Side-chain swaps in a nanobody against a bacterial SCP2 domain-containing protein

Target, an SCP2 domain-containing protein from bacteria: MKFSFLLYALKIKIQKAAKKSAEFKEHLKEKNFTLVIKTADGKRGRFFTFLNGDVISKKGDDTNANVSLIWKDADSAFKIMASGNNEETMKALQNGILKLEGDAQLALWFTGTIKMMMKA

Starting nanobody, numbered sequentially rather than by an antibody scheme: QVQLQESGGGLVQPGGSLRLSCAASGSISSILLMGWYRQAPGKQREPVAISDDRGRAIYAEPVKGRFTISRDNAQNKVYLQMNSLKPEDTAVYYCWLLFFDSNRASWGQGTQVTVSS

In silico complex, binder last:
Amino acid sequence: MKFSFLLYALKIKIQKAAKKSAEFKEHLKEKNFTLVIKTADGKRGRFFTFLNGDVISKKGDDTNANVSLIWKDADSAFKIMASGNNEETMKALQNGILKLEGDAQLALWFTGTIKMMMKA
Amino acid sequence: QVQLQESGGGLVQPGGSLRLSCAASGSISSILLMGWYRQAPGKQREPVAISDDRGRAIYAEPVKGRFTISRDNAQNKVYLQMNSLKPEDTAVYYCWLLFFDSNRASWGQGTQVTVSS
């Protein structure tokens, strides 16, 4: 529940930032792709499709997404994502709590997008 | 359980038009989101057009004004009208649907579109 709400809140924040900042909206136009953030057991997740400066996002999975961020479980995902701590995220990748499948450059773009959004 | 089948692809000259169709079989729940993706040779699959259940549509910039996504609720079909086609539109086009009762998007098998003189 906390993990799913955090992903929903992330969607809302991205959408609001795109409405408030022309610079952020132009940044979103740089990439058209789908990213999934989900748990390994497949019970929880949300996809984010970035298209022409907009983001479309719903609860669920997309097995053909360009990049997937797969968390071992929802509790670990919530604690680390809510912390906003890049070191904890990197540790999670190194120890297998977080797995990245697909295009790593798009994942880096997404991380940078979140940083930009948090400054706005 | 839901299977999607695209049709309407083919070879067309620059400036021409094609209408892609996507038929869903199996589950008959309402479509929450519908979209079309394409994959050009040597490139990753990317979204081209997505529309929600209220009819609002978003298009990739290179196709905006030339492509139109639409649906026929009576036949449970989704369409992509592609006008003023260019060689750079050459790709395999995939139908993508999310149904209200599903927690996973469904993908079609793809249909080839080739724009060449």

All structures and effects on binding described here came from computation, and none was measured in an experiment.

1. The L32F swap replaced the binder's Leu32, a CDR1 residue that lay against the target's Lys58. The variant was predicted to bind far less tightly than the running best, at this stage the starting design. No reliable bound structure emerged, so the cause could not be seen, though a rigid ring may have fitted poorly where the smaller leucine had been. Leu32 was retained.

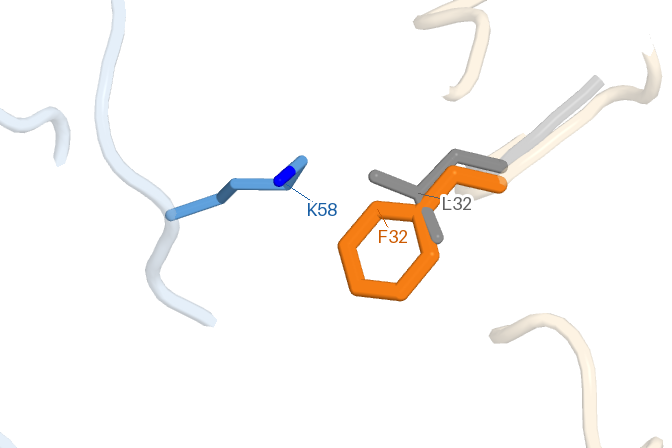
L32F beside the target's Lys58, with the old side chain in gray, the new one in orange and target residues in blue. These views use one predicted model apiece and draw its polar contacts as dashes; the description keeps to bonds found in a majority of the models.

2. In CDR2, I50L altered a residue that rested on the target's Thr49, Leu51 and Ile56, a largely nonpolar patch of strand. This swap was predicted to hurt binding. Leucine reached the same residues, so the contacts did not explain the loss. Isoleucine branches closer to the backbone, and that shape perhaps fitted the patch more snugly. Ile50 stayed.

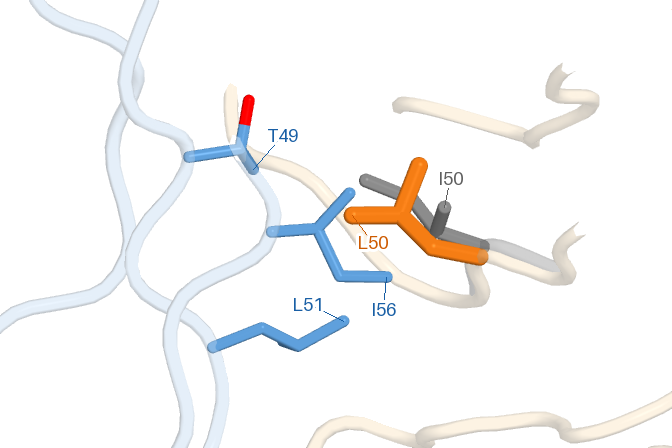
I50L with the target's Thr49, Leu51 and Ile56.

3. R104Y replaced the CDR3 arginine that touched the target's Thr63. In this binder, the swap sharply reduced predicted binding, and the complex could not be modelled with confidence. A flexible, positive side chain plausibly suited this acidic target loop, which includes Asp61 and Asp62, better than a neutral ring did. The swap was discarded.

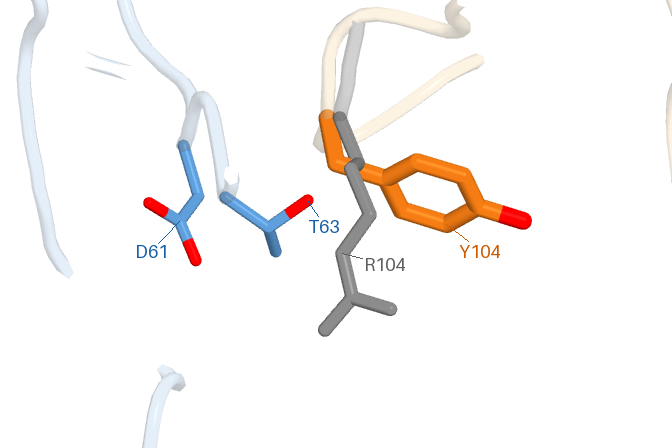
R104Y with the target's Asp61 and Thr63.

4. N103D changed the binder's Asn103, a CDR3 residue whose backbone was hydrogen-bonded to the backbone of the target's Asp61. After this swap, the binder was expected to hold the target more tightly than the running best did. The backbone bond persisted and no new contact appeared. Aspartate is nearly the same shape as asparagine, so the gain probably came from its negative charge, perhaps attracted to the target's nearby Lys59. The variant became the running best.

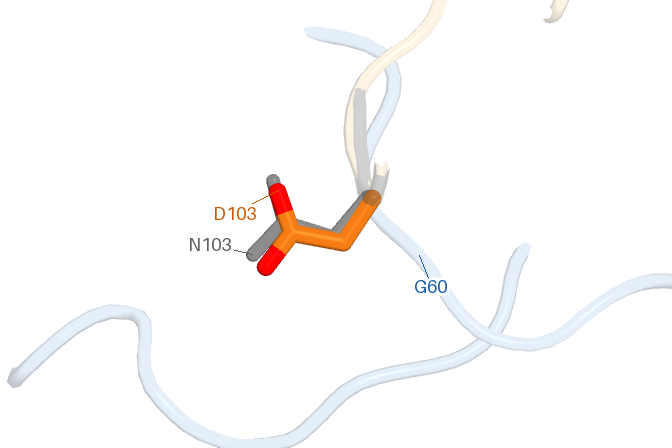
N103D beside the target's Gly60.

5. W96Y replaced Trp96 of CDR3, which both pressed against the target's Phe47 and hydrogen-bonded to its Asp62. The variant was predicted to bind much less tightly than the running best. Tyrosine still met Phe47 but lost the bond to Asp62, and the binder's Leu33 lost touch with the target's Lys58. Tryptophan probably served well because its indole offers a broad nonpolar face and a hydrogen-bond donor at the right spacing. It was kept.

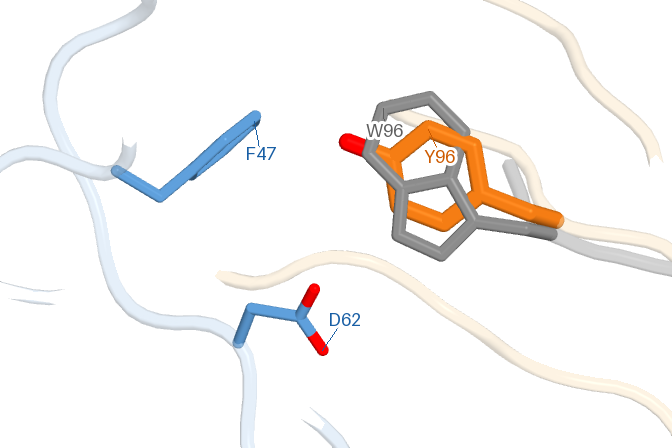
W96Y with the target's Phe47 and Asp62.

6. W96H/L98Q changed the same tryptophan together with Leu98 of CDR3, which lay on the target's Phe47 and Lys58. The pair was predicted to hurt binding severely. His96 kept the bond to Asp62 but no longer reached Phe47, the reverse of tyrosine. Gln98 stayed on Phe47, left Lys58 and hydrogen-bonded to the backbone of the target's Lys59. Elsewhere, the binder's Asp53 gained a salt bridge to Lys58, while its Leu33 slipped off the target's Ile56. The new polar bonds apparently could not make up for the lost nonpolar contact, although neither swap could be blamed alone. Both were dropped.

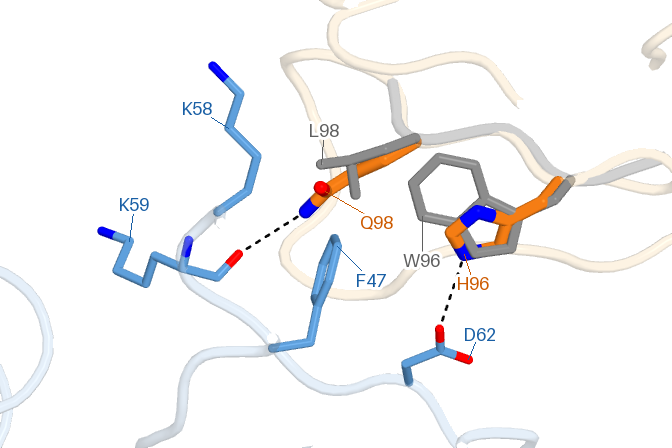
W96H/L98Q with the target's Phe47, Lys58, Lys59 and Asp62.

7. D103E lengthened the binder's Asp103, which paired through its backbone with the target's Asp61. The swap left predicted binding essentially unaltered. Glutamate preserved the pairing and added a salt bridge to the target's Lys59, yet this brought no net gain. Carrying a negative charge may have mattered more than forming that particular bridge. Aspartate remained.

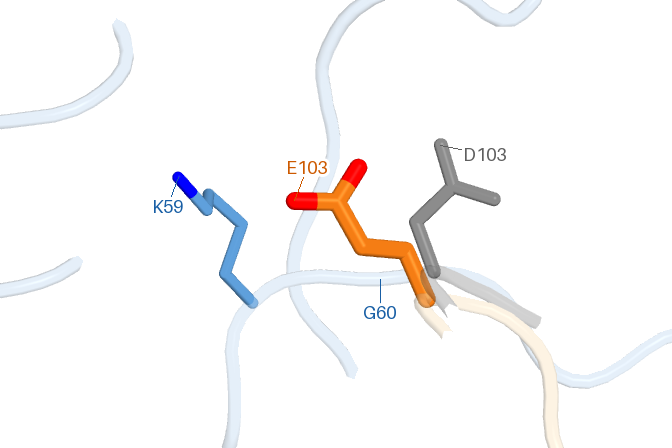
D103E with the target's Lys59 and Gly60.

8. D103S put a small, neutral side chain at the same backbone-paired position. After this swap, the binder was predicted to hold the target more loosely than the running best did. The backbone bond to the target's Asp61 survived, as it had with asparagine, aspartate and glutamate. Since both acidic residues outperformed both neutral ones, charge was the likeliest explanation, and Asp103 stayed.

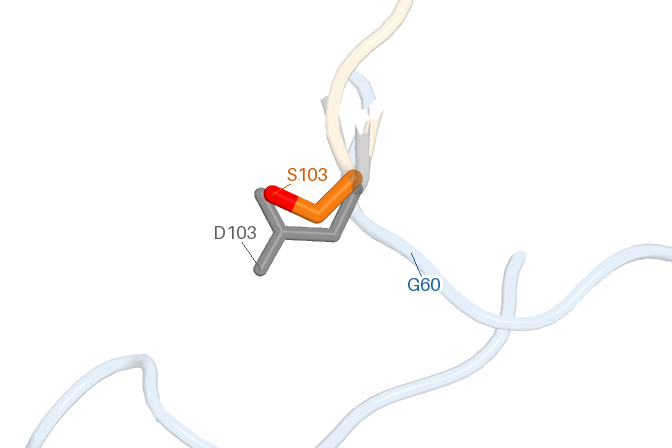
D103S beside the target's Gly60.

9. D103T/A105Y changed both CDR3 residues that paired with the backbone of the target's Asp61, of which Ala105 also touched the target's Asp62. The variant was predicted to bind far less tightly than the running best, and it gave no dependable bound arrangement. Losing the charge at 103 probably contributed, and tyrosine may have crowded the paired backbones, but the two effects could not be separated. Neither swap was kept.

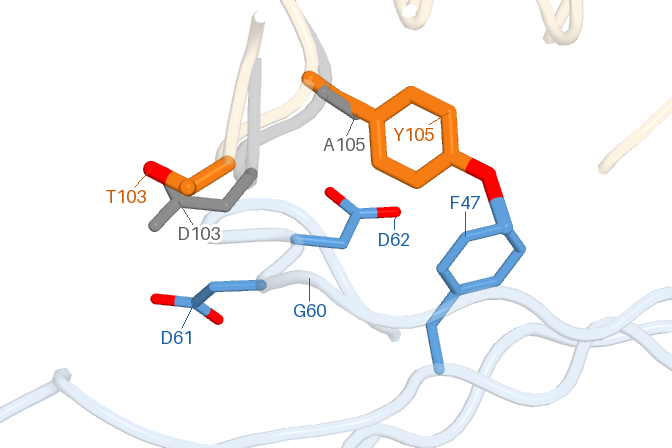
D103T/A105Y with the target's Phe47, Gly60, Asp61 and Asp62.

10. I58L altered the binder's Ile58, which sat in CDR2 against the target's Leu51, Asp54 and Ile56. The swap was predicted to hurt binding. Leucine touched the same residues, leaving the decline unexplained by contacts. As at position 50, the result suggested that this strand surface distinguished side chains of equal size by their shape. Ile58 was retained.

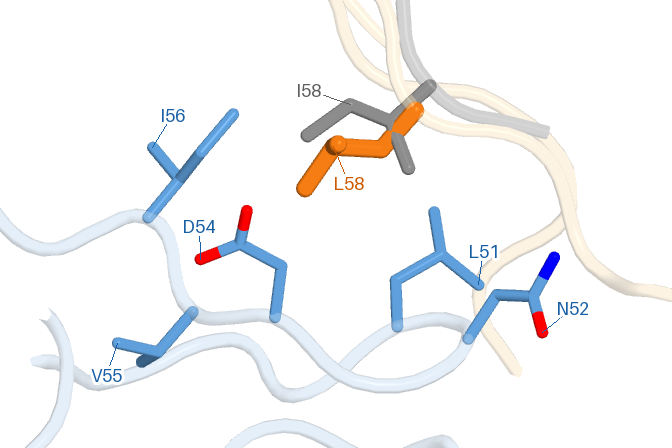
I58L with the target's Leu51, Asn52, Asp54, Val55 and Ile56.

11. R104W replaced the binder's Arg104, which in the running best touched the target's Thr63 and formed a salt bridge with its Asp61. In this binder, the swap greatly reduced predicted binding, and no trustworthy complex was obtained. Like tyrosine, tryptophan removed the positive charge and brought a bulky ring to a polar loop, and either change could have been responsible. Arginine stayed.

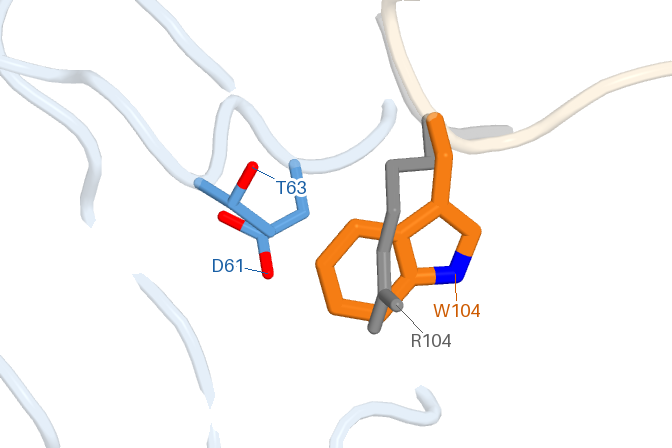
R104W with the target's Asp61 and Thr63.

12. A105I enlarged the binder's Ala105, which touched the target's Asp62 and paired with the backbone of Asp61. After this swap, the binder was predicted to hold the target more tightly than the running best did. Isoleucine kept both interactions and also reached the target's Phe47, although the binder's Arg104 drew away from Thr63. The branched side chain probably buried more of the aromatic ring without disturbing the backbone pairing. The variant, carrying N103D/A105I, became the running best.

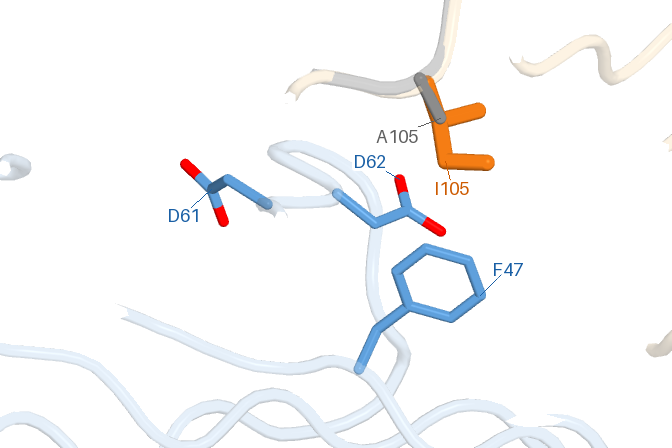
A105I with the target's Phe47, Asp61 and Asp62.

13. I50F/Y59V changed two CDR2 residues. Ile50 rested on the target's Thr49, Leu51 and Ile56, while Tyr59 hydrogen-bonded through its backbone to the target's Asn52. The variant was predicted to bind far less tightly than the running best, and its placement on the target was uncertain. Phenylalanine may have overfilled a site where even leucine did worse, or valine may have disturbed the neighboring backbone. Both swaps were set aside.

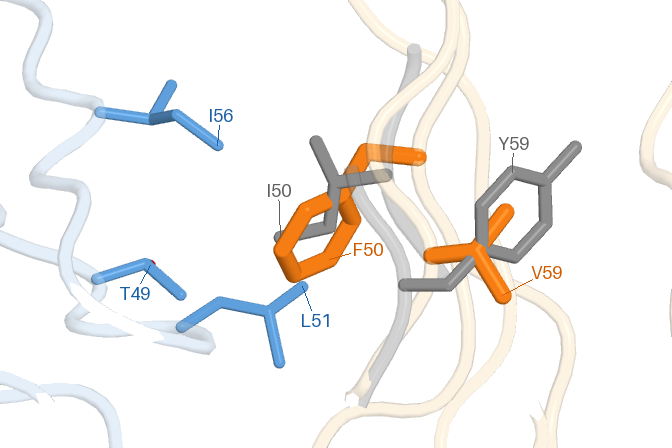
I50F/Y59V, laid onto the earlier design's pose, with the target's Thr49, Leu51 and Ile56.

14. I50A/R104N shortened Ile50 on the same patch and replaced Arg104, which by then only grazed the target's Asp61 and Thr63. Together, the swaps were predicted to hurt binding badly, and no convincing bound structure resulted. Alanine would be expected to leave a gap over the nonpolar patch, while asparagine removed a charge near the acidic loop. The share of each was unknown, and neither was carried forward.

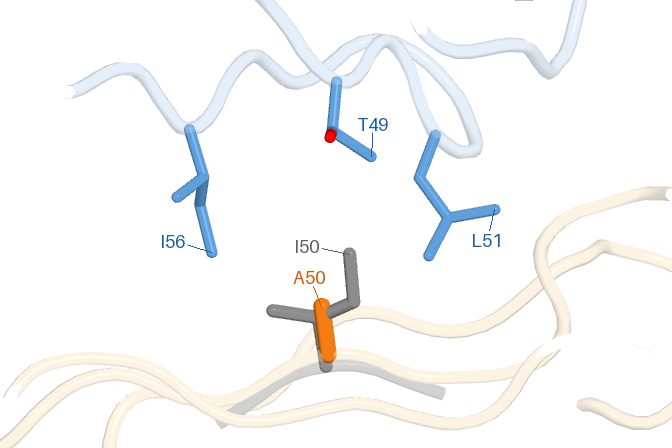
The I50A swap with the target's Thr49, Leu51 and Ile56.

15. R56K changed the binder's Arg56, a CDR2 residue with no lasting contact with the target. The swap did not appreciably alter predicted binding. Lysine made no persistent contact either, and exchanging one positive side chain for another away from the target presumably changed little. Arg56 remained.

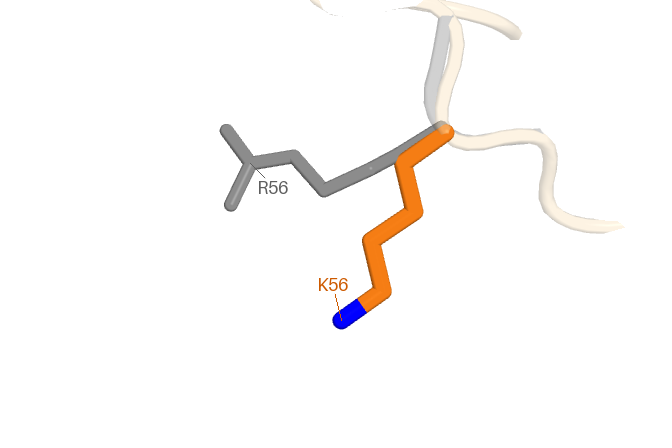
R56K, with no target residue close enough to be drawn.

16. L98Y replaced the CDR3 leucine lying on the target's Phe47 and Lys58. After this swap, the binder was expected to hold the target about as tightly as the running best did. Tyrosine kept both contacts and hydrogen-bonded to the backbone of the target's Lys59, whose side chain gained a salt bridge with the binder's Asp103. However, the binder's Leu32 left Lys58, and its Trp96 lost the bond to the target's Asp62. Gains and losses seemed to cancel, and the running best was unchanged.

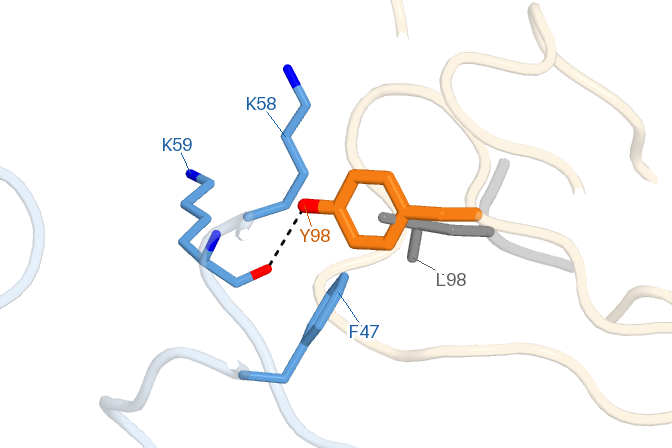
L98Y with the target's Phe47, Lys58 and Lys59.

17. L33V/L98Y combined that swap at Leu98 with a shortening of Leu33 in CDR1, which lay on the target's Phe47 and Ile56. The variant was predicted to bind more tightly than the running best. Val33 touched the target's Lys58 instead, while Tyr98 covered Phe47 and Lys58 and bonded to the Lys59 backbone. The binder's Asp53 settled against Lys58 in a salt bridge, and its Arg56 formed another with the target's Asp54, though its Arg45 lost contact with the target's Asn64. Since L98Y alone had made little difference, L33V supplied the gain in this setting, perhaps by making room for the tyrosine ring, with the Trp96 bond to the target's Asp62 now intact. L33V was not tested alone. Both swaps were kept.

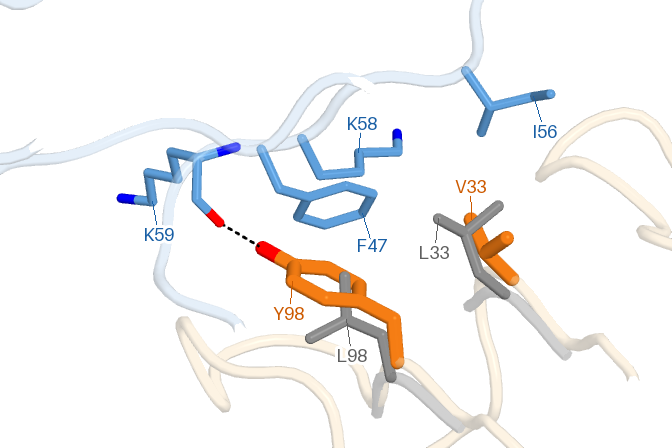
L33V/L98Y with the target's Phe47, Ile56, Lys58 and Lys59.

The best design overall carried L33V/L98Y/N103D/A105I. Its interface was modelled with confidence, and it was predicted to bind far more tightly than the starting nanobody.

Final sequence: QVQLQESGGGLVQPGGSLRLSCAASGSISSILVMGWYRQAPGKQREPVAISDDRGRAIYAEPVKGRFTISRDNAQNKVYLQMNSLKPEDTAVYYCWLYFFDSDRISWGQGTQVTVSS

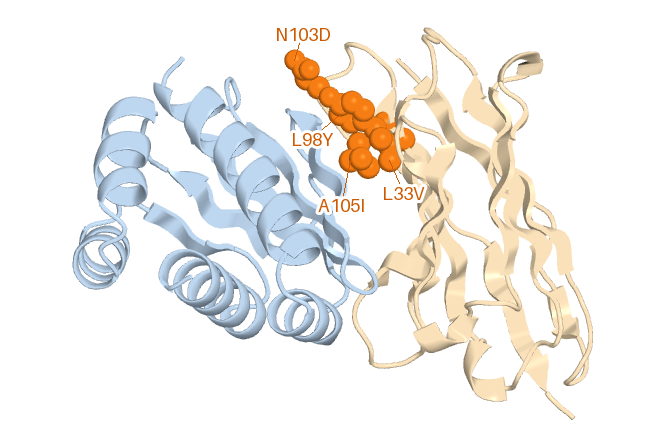
The whole final complex, with the target in pale blue, the binder in pale orange and the side chains that differ from the start as orange spheres.

For this target, the predictions favored close nonpolar cover of the exposed strands. The target's Phe47 was best served by the binder's Trp96, which also bonded to Asp62, along with Ile105 and Tyr98, the latter paired with a small valine at 33. The patch around the target's Leu51 and Ile56 favored isoleucine at binder positions 50 and 58.

Around these patches, the predictions favored backbone pairing of binder residues 103 and 105 with the target's Asp61, an acidic side chain at 103 near the target's Lys59, and arginine at 104. In the final model, the binder's Asp53 and Arg56 also met opposite charges on the target's Lys58 and Asp54. The framework residues Tyr37, Gln44, Arg45, Pro47, Glu61 and Trp107 contacted the target as well, but were never varied.

The predictions argued against aromatic rings at binder positions 32 and 104, leucine at 50 or 58, a neutral side chain at 103, and giving up either role of Trp96. An added hydrogen bond or salt bridge did not by itself ensure better predicted binding, especially when nonpolar contact was lost in exchange.